The target is a cytosolic protein from bacteria, and the sequence used here may be a single domain of it. The binder is a nanobody, a one-domain antibody fragment that meets its target mainly through three loops, CDR1, CDR2 and CDR3. Both chains are numbered sequentially from their first residue, so the nanobody positions do not follow an antibody numbering scheme.

Target sequence: MDHANIGDFTRNPRTGEISKMSGGGHGQDNIDFLEQNGIEYNIELTYPNGVRVGNVPGHKSKGKRTGTGQAWFPETWTKEDIRKSGEYVANMPDHVNVADGVTIFGEYNGVRVGVIKTNGEIGTIFPDDMMQP

Starting nanobody sequence: QVQLVESGGRLVQTGGSLRLSCAASGDVPPIIGEGWFRQAPGKEREFVAAIELGGGRTYYADSVAGRFTISRDNAKNTVALQMNSLKPEDTAIYYCAAEAIGPGGGGRMYWGQGTQVTVSS

A model of the two together, with the target as the first chain:
Amino acid sequence: MDHANIGDFTRNPRTGEISKMSGGGHGQDNIDFLEQNGIEYNIELTYPNGVRVGNVPGHKSKGKRTGTGQAWFPETWTKEDIRKSGEYVANMPDHVNVADGVTIFGEYNGVRVGVIKTNGEIGTIFPDDMMQP
Amino acid sequence: QVQLVESGGRLVQTGGSLRLSCAASGDVPPIIGEGWFRQAPGKEREFVAAIELGGGRTYYADSVAGRFTISRDNAKNTVALQMNSLKPEDTAIYYCAAEAIGPGGGGRMYWGQGTQVTVSS
């Protein structure tokens, strides 16, 4: 899941270069990509389970630019761990009939994970910003 | 804009008790949880306790479990932290926080200004 792991970015139309982070990006691969491209990010809080919360000042979305608007899964979580966590949460019995656009939560390998479905499929996977076990 | 205002922080002796309160006002978005965090001098802000609004499930840091109790009064839109058996290591600025789900997913946290708790030996 490239959206949830590395995230989405715009490009400068004149140069073709990476410009702004625009969505997703909850894996360590996002942080590595930000660093590789000289894009600033800040970690404001780290939970004992390794979930990190902070911001990306150059983000396209205003709410992600300061404070605690962006969350990242633990550094040790791979793209596959993120994908499996989303599948686990989405397939929990209580979540099977939940409508698109409604956030559902579950715990996977010690992390509270949020999922939003789009067109009956997993659209967004992210760690909970506040309620981590 | 949501405004969170903490109260109740003060100086107390080791073994004492203290109750913190947090009131939310302004344009309150649909909140999914409320909680308390703290920051001691020279340390990173750390999680203390949270309560999920939908199910009432509570979460506690290991360092405070069994000593602190979080509760919420939905009618008054307030959250409280009862702190018992206080220790010098509980000395910190305590911050109230609220979480809503932002557009496109991911949590959005709102923070109060903090209230000082000092536990003397």

The site on the target combines several kinds of surface. Strand residues L45, Y47, F105 and F126 offer nonpolar and aromatic groups, while E107 and R112 add one charge of each sign. A glycine-rich stretch around T66 to G69 forms one edge, with G63 and K64 close by in a helix. The chain's last residues, D128 to P133, supply two acidic groups followed by two methionines. The starting nanobody meets this site with all three CDRs and with framework residues F37, F47 and W111. Every structure and every outcome below is computed; none comes from a binding measurement. Each variant is compared with the baseline, the best design so far, which at the outset is the starting nanobody.

### Variant R57K

R57 lies in CDR2 of the nanobody. In the baseline it forms a salt bridge with the target's E107, while its positive charge also sits close to that of the target's R112. The mutation R57K keeps the charge but changes the group that carries it.

Predicted binding with R57K worsens, and the baseline is retained. K57 still forms the salt bridge with E107, and the proximity to R112 is no longer seen. The contacts therefore do not explain the decline: the attraction survives and a likely repulsion is gone, yet the prediction favors arginine.

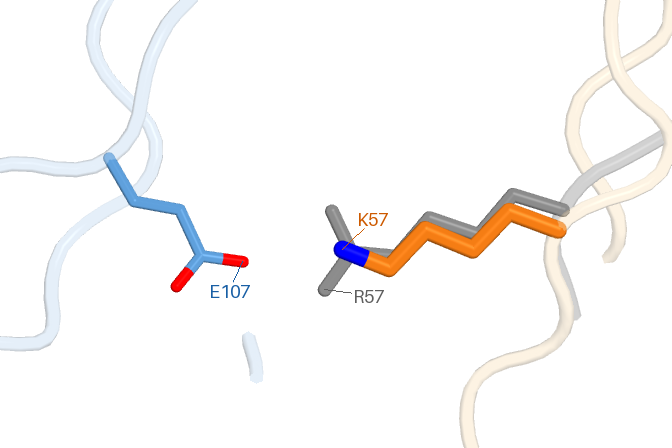
Close-up of R57K, with the old side chain in gray, the new one in orange and target residue E107 in blue. These views use one predicted model apiece and draw its polar contacts as dashes; a bond that most other predictions lack is treated as absent in the text.

### Variant I32T

I32, in CDR1, packs against the target's F105 and M131, placing a branched hydrocarbon side chain between an aromatic ring and a methionine. The mutation I32T substitutes a smaller side chain that carries a hydroxyl group.

I32T yields a binder that, compared to the baseline, is predicted to grip the target less firmly. The baseline stays as it is. T32 keeps only a marginal contact with M131 and loses F105. Elsewhere, F37 of the nanobody no longer packs on the target's M130, and the side chain of E99 bonds to the backbone of M130 instead of D129. The likely reason is that threonine offers less nonpolar surface to this greasy pocket.

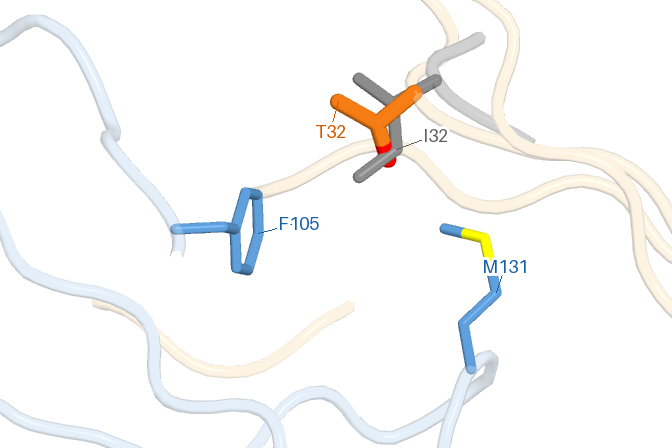
Close-up of I32T with target residues F105 and M131.

### Variant I101P

I101 belongs to CDR3 and packs on the target's T103 and F105. The mutation I101P replaces its flexible side chain with proline's closed ring, which also restricts the backbone.

Predicted affinity for I101P shows a decline from the baseline, which is carried forward unchanged. P101 only grazes T103 and no longer reaches F105, and I32 in CDR1 gives up its packing on M131. Proline's rigidity probably suits this stretch of the loop poorly, although the contacts alone cannot separate that effect from the loss of isoleucine's side chain.

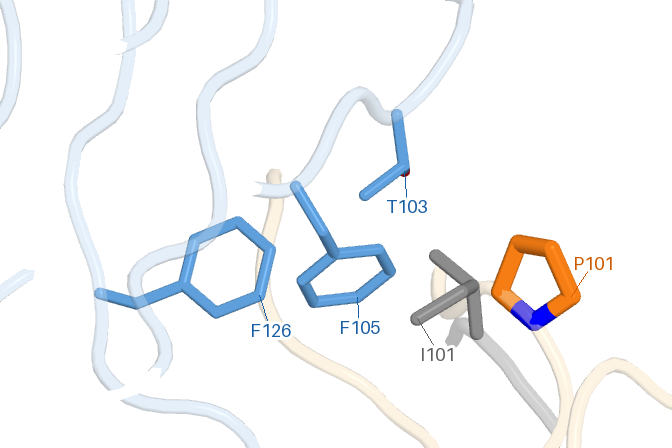
Close-up of I101P with target residues T103, F105 and F126.

### Variant Y59K

Y59 sits in CDR2, where it hydrogen-bonds to the target's R112 and lays its aromatic ring against M131. The mutation Y59K exchanges that ring for a long, positively charged chain.

If Y59K is engineered into this binder, the target is expected to find it a looser partner. The baseline is kept. K59 still packs on M131 and adds P133, but the hydrogen bond to R112 disappears, as does the packing of I32 on M131. A plausible reading is that the extra contact with P133 does not repay the lost bond, since lysine brings a positive charge towards a region that already holds the target's arginine.

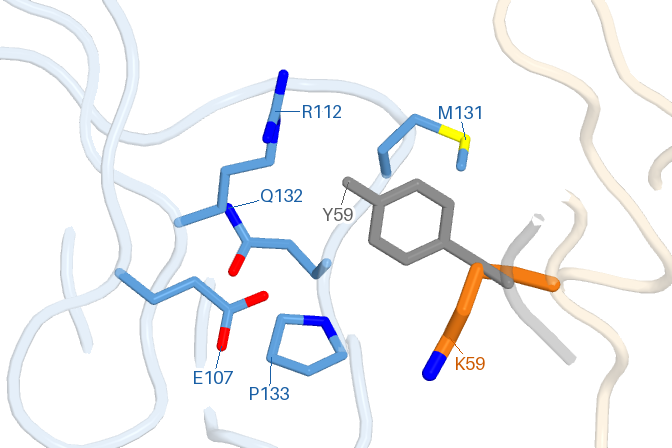
Close-up of Y59K with target residues E107, R112, M131, Q132 and P133.

### Variant G35L

G35 is a CDR1 residue with no side chain beyond hydrogen, and it makes only a slight contact with the target's M130. The mutation G35L introduces a sizeable nonpolar side chain at this point.

Logged as G35L against the baseline, the predicted result is far worse, and the baseline remains in place. The modelled complex is too uncertain for any new contacts to be read from it. The probable cause is size: a glycine position beside the target may simply lack room for leucine, however well its chemistry might match a methionine.

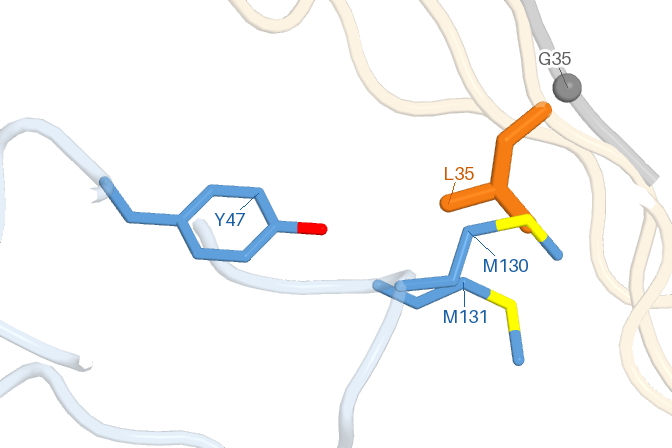
Close-up of G35L, laid onto the earlier design's pose, with target residues Y47, M130 and M131.

### Variant G105S

G105, in CDR3, lies at the margin of contact with the target's I116 and F126. The mutation G105S adds a small side chain ending in a hydroxyl group.

What happens to predicted binding with G105S is that it goes down, so the baseline is not replaced. S105 retains a faint contact with I116 but not with F126, and the neighboring I101 no longer packs on F105. One likely factor is that a polar hydroxyl gains little beside nonpolar target residues, and no hydrogen bond to the target appears in compensation.

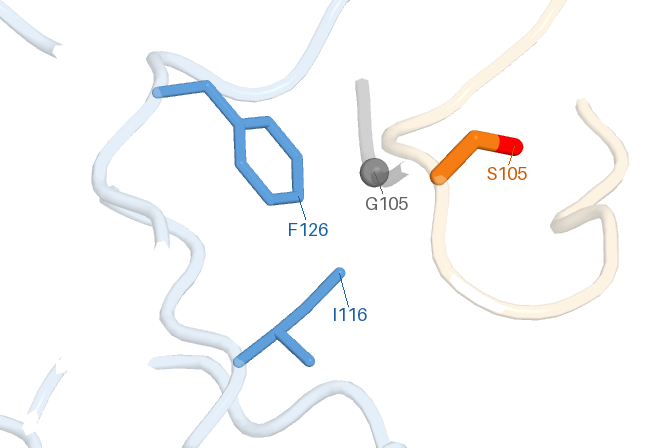
Close-up of G105S with target residues I116 and F126.

### Variant G35I

The same CDR1 glycine, G35, still has its slight contact with the target's M130 in the baseline. The mutation G35I tests a nonpolar side chain of a different shape, branched close to the backbone.

Predicted binding with G35I worsens greatly, and the baseline stands. Once more the model gives no dependable placement of the nanobody, so the contacts of I35 cannot be described. Since leucine and isoleucine share bulk but differ in shape, added size is the likelier problem.

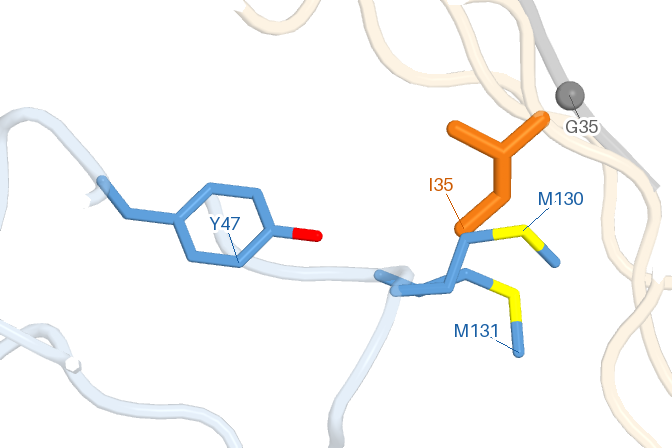
Close-up of G35I, laid onto the earlier design's pose, with target residues Y47, M130 and M131.

### Variant Y59V

Y59 in the baseline combines a hydrogen bond to the target's R112 with packing on M131. The mutation Y59V leaves a short hydrocarbon side chain, with neither the ring nor the hydroxyl.

Y59V yields a binder that, compared to the baseline, is predicted to hold the target less firmly. The baseline is unchanged. V59 makes only glancing contact with M131 and Q132, the bond to R112 is absent, and I32 again loses its packing on M131. Valine is probably too small and too nonpolar to do both of tyrosine's jobs; the bond to R112 is missing here just as it is with lysine.

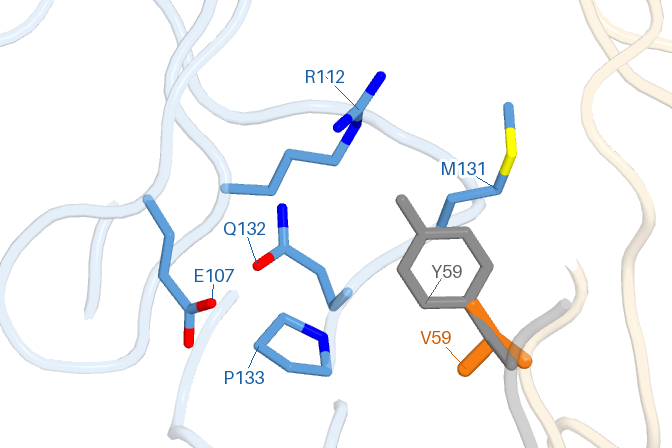
Close-up of Y59V with target residues E107, R112, M131, Q132 and P133.

### Variant E52M

E52, in CDR2, forms a salt bridge with the target's R112 and also packs on M131. The mutation E52M keeps a side chain of comparable length but removes its negative charge.

Predicted affinity for E52M shows a steep decline from the baseline, which is retained. No reliable arrangement of the complex emerges, so it is unclear what M52 would touch. The loss of charge is the natural suspect, because methionine cannot pair with an arginine as glutamate does.

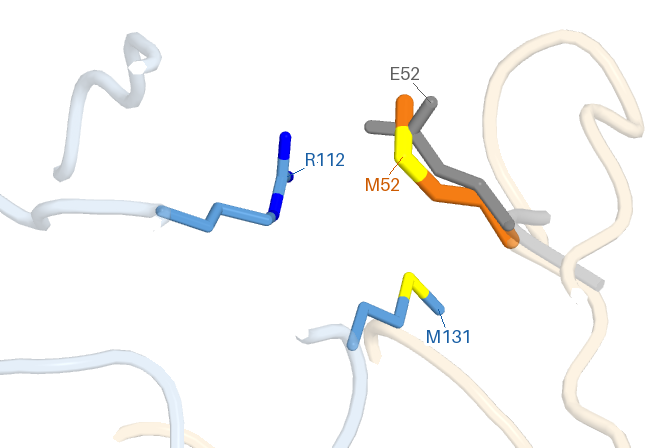
Close-up of E52M with target residues R112 and M131.

### Variant M109K

M109 lies in CDR3 and packs on the target's T68, D129 and M130. The mutation M109K replaces a nonpolar side chain with a positively charged one, near an acidic target residue that could in principle attract it.

If M109K is engineered into this binder, the target is expected to find it a much looser partner, and the baseline is kept. The predicted pose is not trustworthy enough to show whether K109 meets D129. It seems likely that the position depends on nonpolar packing, and that a possible attraction to the aspartate does not make up for losing it.

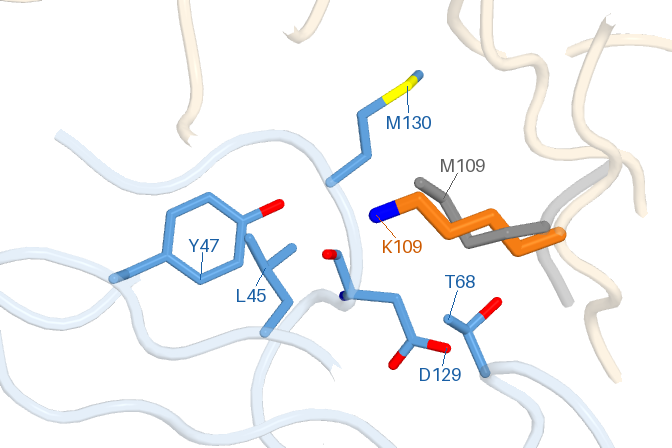
Close-up of M109K, laid onto the earlier design's pose, with target residues L45, Y47, T68, D129 and M130.

### Variant I32K

I32 of CDR1 continues to pack on the target's F105 and M131 in the baseline. The mutation I32K puts a long, positively charged side chain in its place.

Set against the baseline, I32K is predicted to be far worse, and nothing is carried forward. The model cannot place this variant with confidence, so its contacts remain unknown. A charged group is probably costly to bury against an aromatic ring and a methionine.

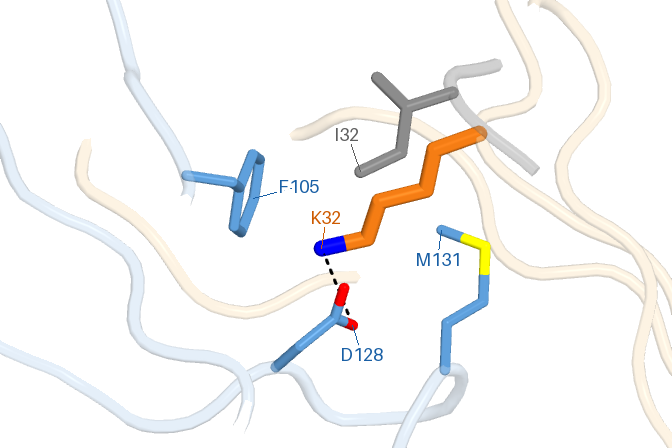
Close-up of I32K with target residues F105, D128 and M131.

### Variant I32E

The same isoleucine, with the same contacts to F105 and M131 of the target, is the starting point here. The mutation I32E introduces a charge of the opposite sign.

What happens to predicted binding with I32E is that it goes down sharply, and the baseline remains. The complex is again left without a dependable pose. Because either sign of charge is predicted to be so harmful, the likely difficulty is charge itself in a nonpolar setting, rather than repulsion from one particular neighbor.

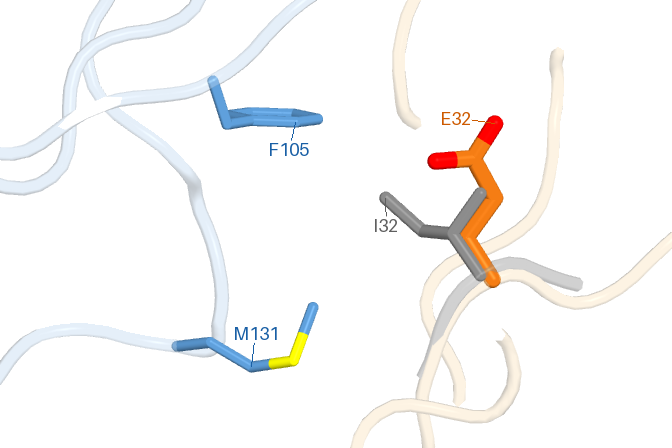
Close-up of I32E, laid onto the earlier design's pose, with target residues F105 and M131.

### Variant E99S

E99, in CDR3, has a mixed role. Its side chain hydrogen-bonds to the backbone of the target's D129 and packs on M130, yet its negative charge lies close to those of D128 and D129. The mutation E99S gives a shorter, uncharged side chain that can still hydrogen-bond.

Predicted binding with E99S improves, and this variant becomes the new baseline. S99 keeps a hydrogen bond to D129 and the packing on M130, while the backbone of the nanobody's R108 gains its own bond to D129. I101 stops packing on F105, a loss that evidently does not prevent the gain. The likely reason is relief of the repulsion between like charges.

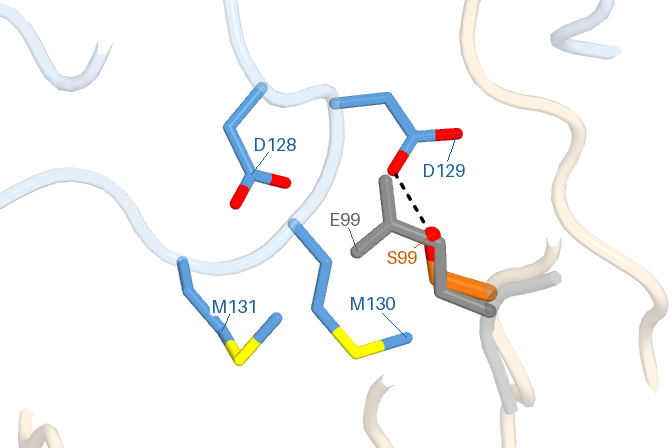
Close-up of E99S with target residues D128, D129, M130 and M131.

### Variant R108G

R108, in CDR3, touches the target in the new baseline through a hydrogen bond from its backbone to D129. The mutation R108G removes the whole side chain and leaves the backbone able to make that bond.

R108G yields a binder that, compared to the baseline, is predicted to grip the target less firmly, so the E99S design is kept. G108 preserves the backbone bond to D129, and no contact is seen to change. The contacts thus leave the decline unexplained; glycine's greater flexibility may loosen the loop, but nothing here shows it directly.

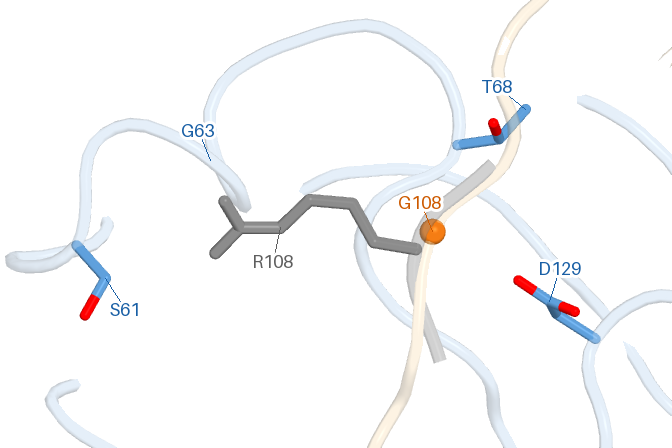
Close-up of R108G with target residues S61, G63, T68 and D129.

### Variant G102L

G102 is a CDR3 glycine with no steady contact to the target in the baseline. The mutation G102L extends a nonpolar side chain from the loop.

Predicted affinity for G102L shows an improvement over the baseline, and the variant takes its place. L102 packs on the target's G63, K64 and G69. Nearby, the backbone of G105 bonds to K64, and the side chain of R108 bonds to T66 and to the backbone of G63. In exchange, W111 loses its hydrogen bond and packing at T68. The gain probably comes from leucine covering target surface that glycine left empty, with the new bonds around it possibly helping.

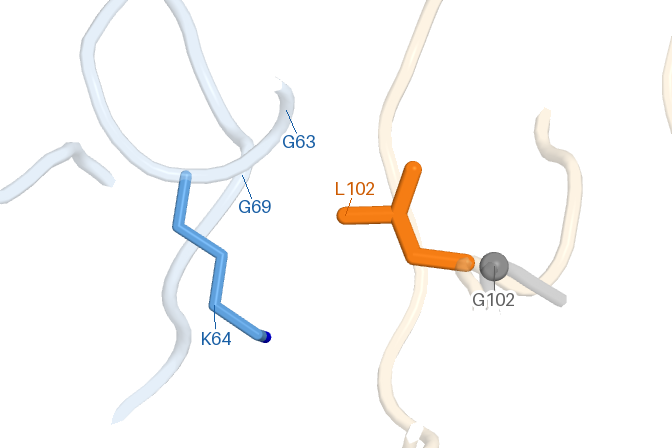
Close-up of G102L with target residues G63, K64 and G69.

### The final design and what the target favors

The best design overall is the starting nanobody with E99S/G102L, and it is predicted to be far better than the start.

Final nanobody sequence: QVQLVESGGRLVQTGGSLRLSCAASGDVPPIIGEGWFRQAPGKEREFVAAIELGGGRTYYADSVAGRFTISRDNAKNTVALQMNSLKPEDTAIYYCAASAILPGGGGRMYWGQGTQVTVSS

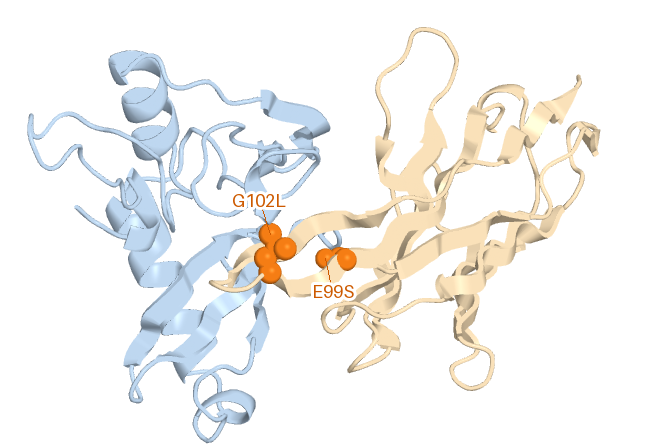
The whole final complex, with the target in pale blue, the binder in pale orange and the side chains that differ from the start shown as orange spheres.

The predictions favor a binder that matches each part of this site with a different chemistry. Next to the target's F105 and M131, position 32 calls for a nonpolar side chain: threonine weakens the predicted binding, and either charge damages it severely. Position 109, facing T68, D129 and M130, likewise favors methionine over lysine, despite the nearby aspartate.

The target's charged pair, E107 and R112, is best met by R57 and E52. Lysine at 57 is a poorer substitute even though it keeps the salt bridge, and methionine at 52 fares far worse. Y59 should remain a tyrosine, the only residue tried there that both bonds to R112 and packs on M131.

Near the acidic D128 and D129, a small polar residue at position 99 is favored over a negatively charged one. Along the glycine-rich edge, leucine at 102 adds useful packing, and R108 is worth keeping: its removal was predicted to hurt even before its side chain had any listed contact with the target.

Glycines need individual judgment. G35 appears to have no room for a bulky side chain, and G105 does not welcome serine, whereas G102 has space to fill. Proline at 101 is best avoided. These remain lessons from predictions, and only experiment can show whether the final design binds.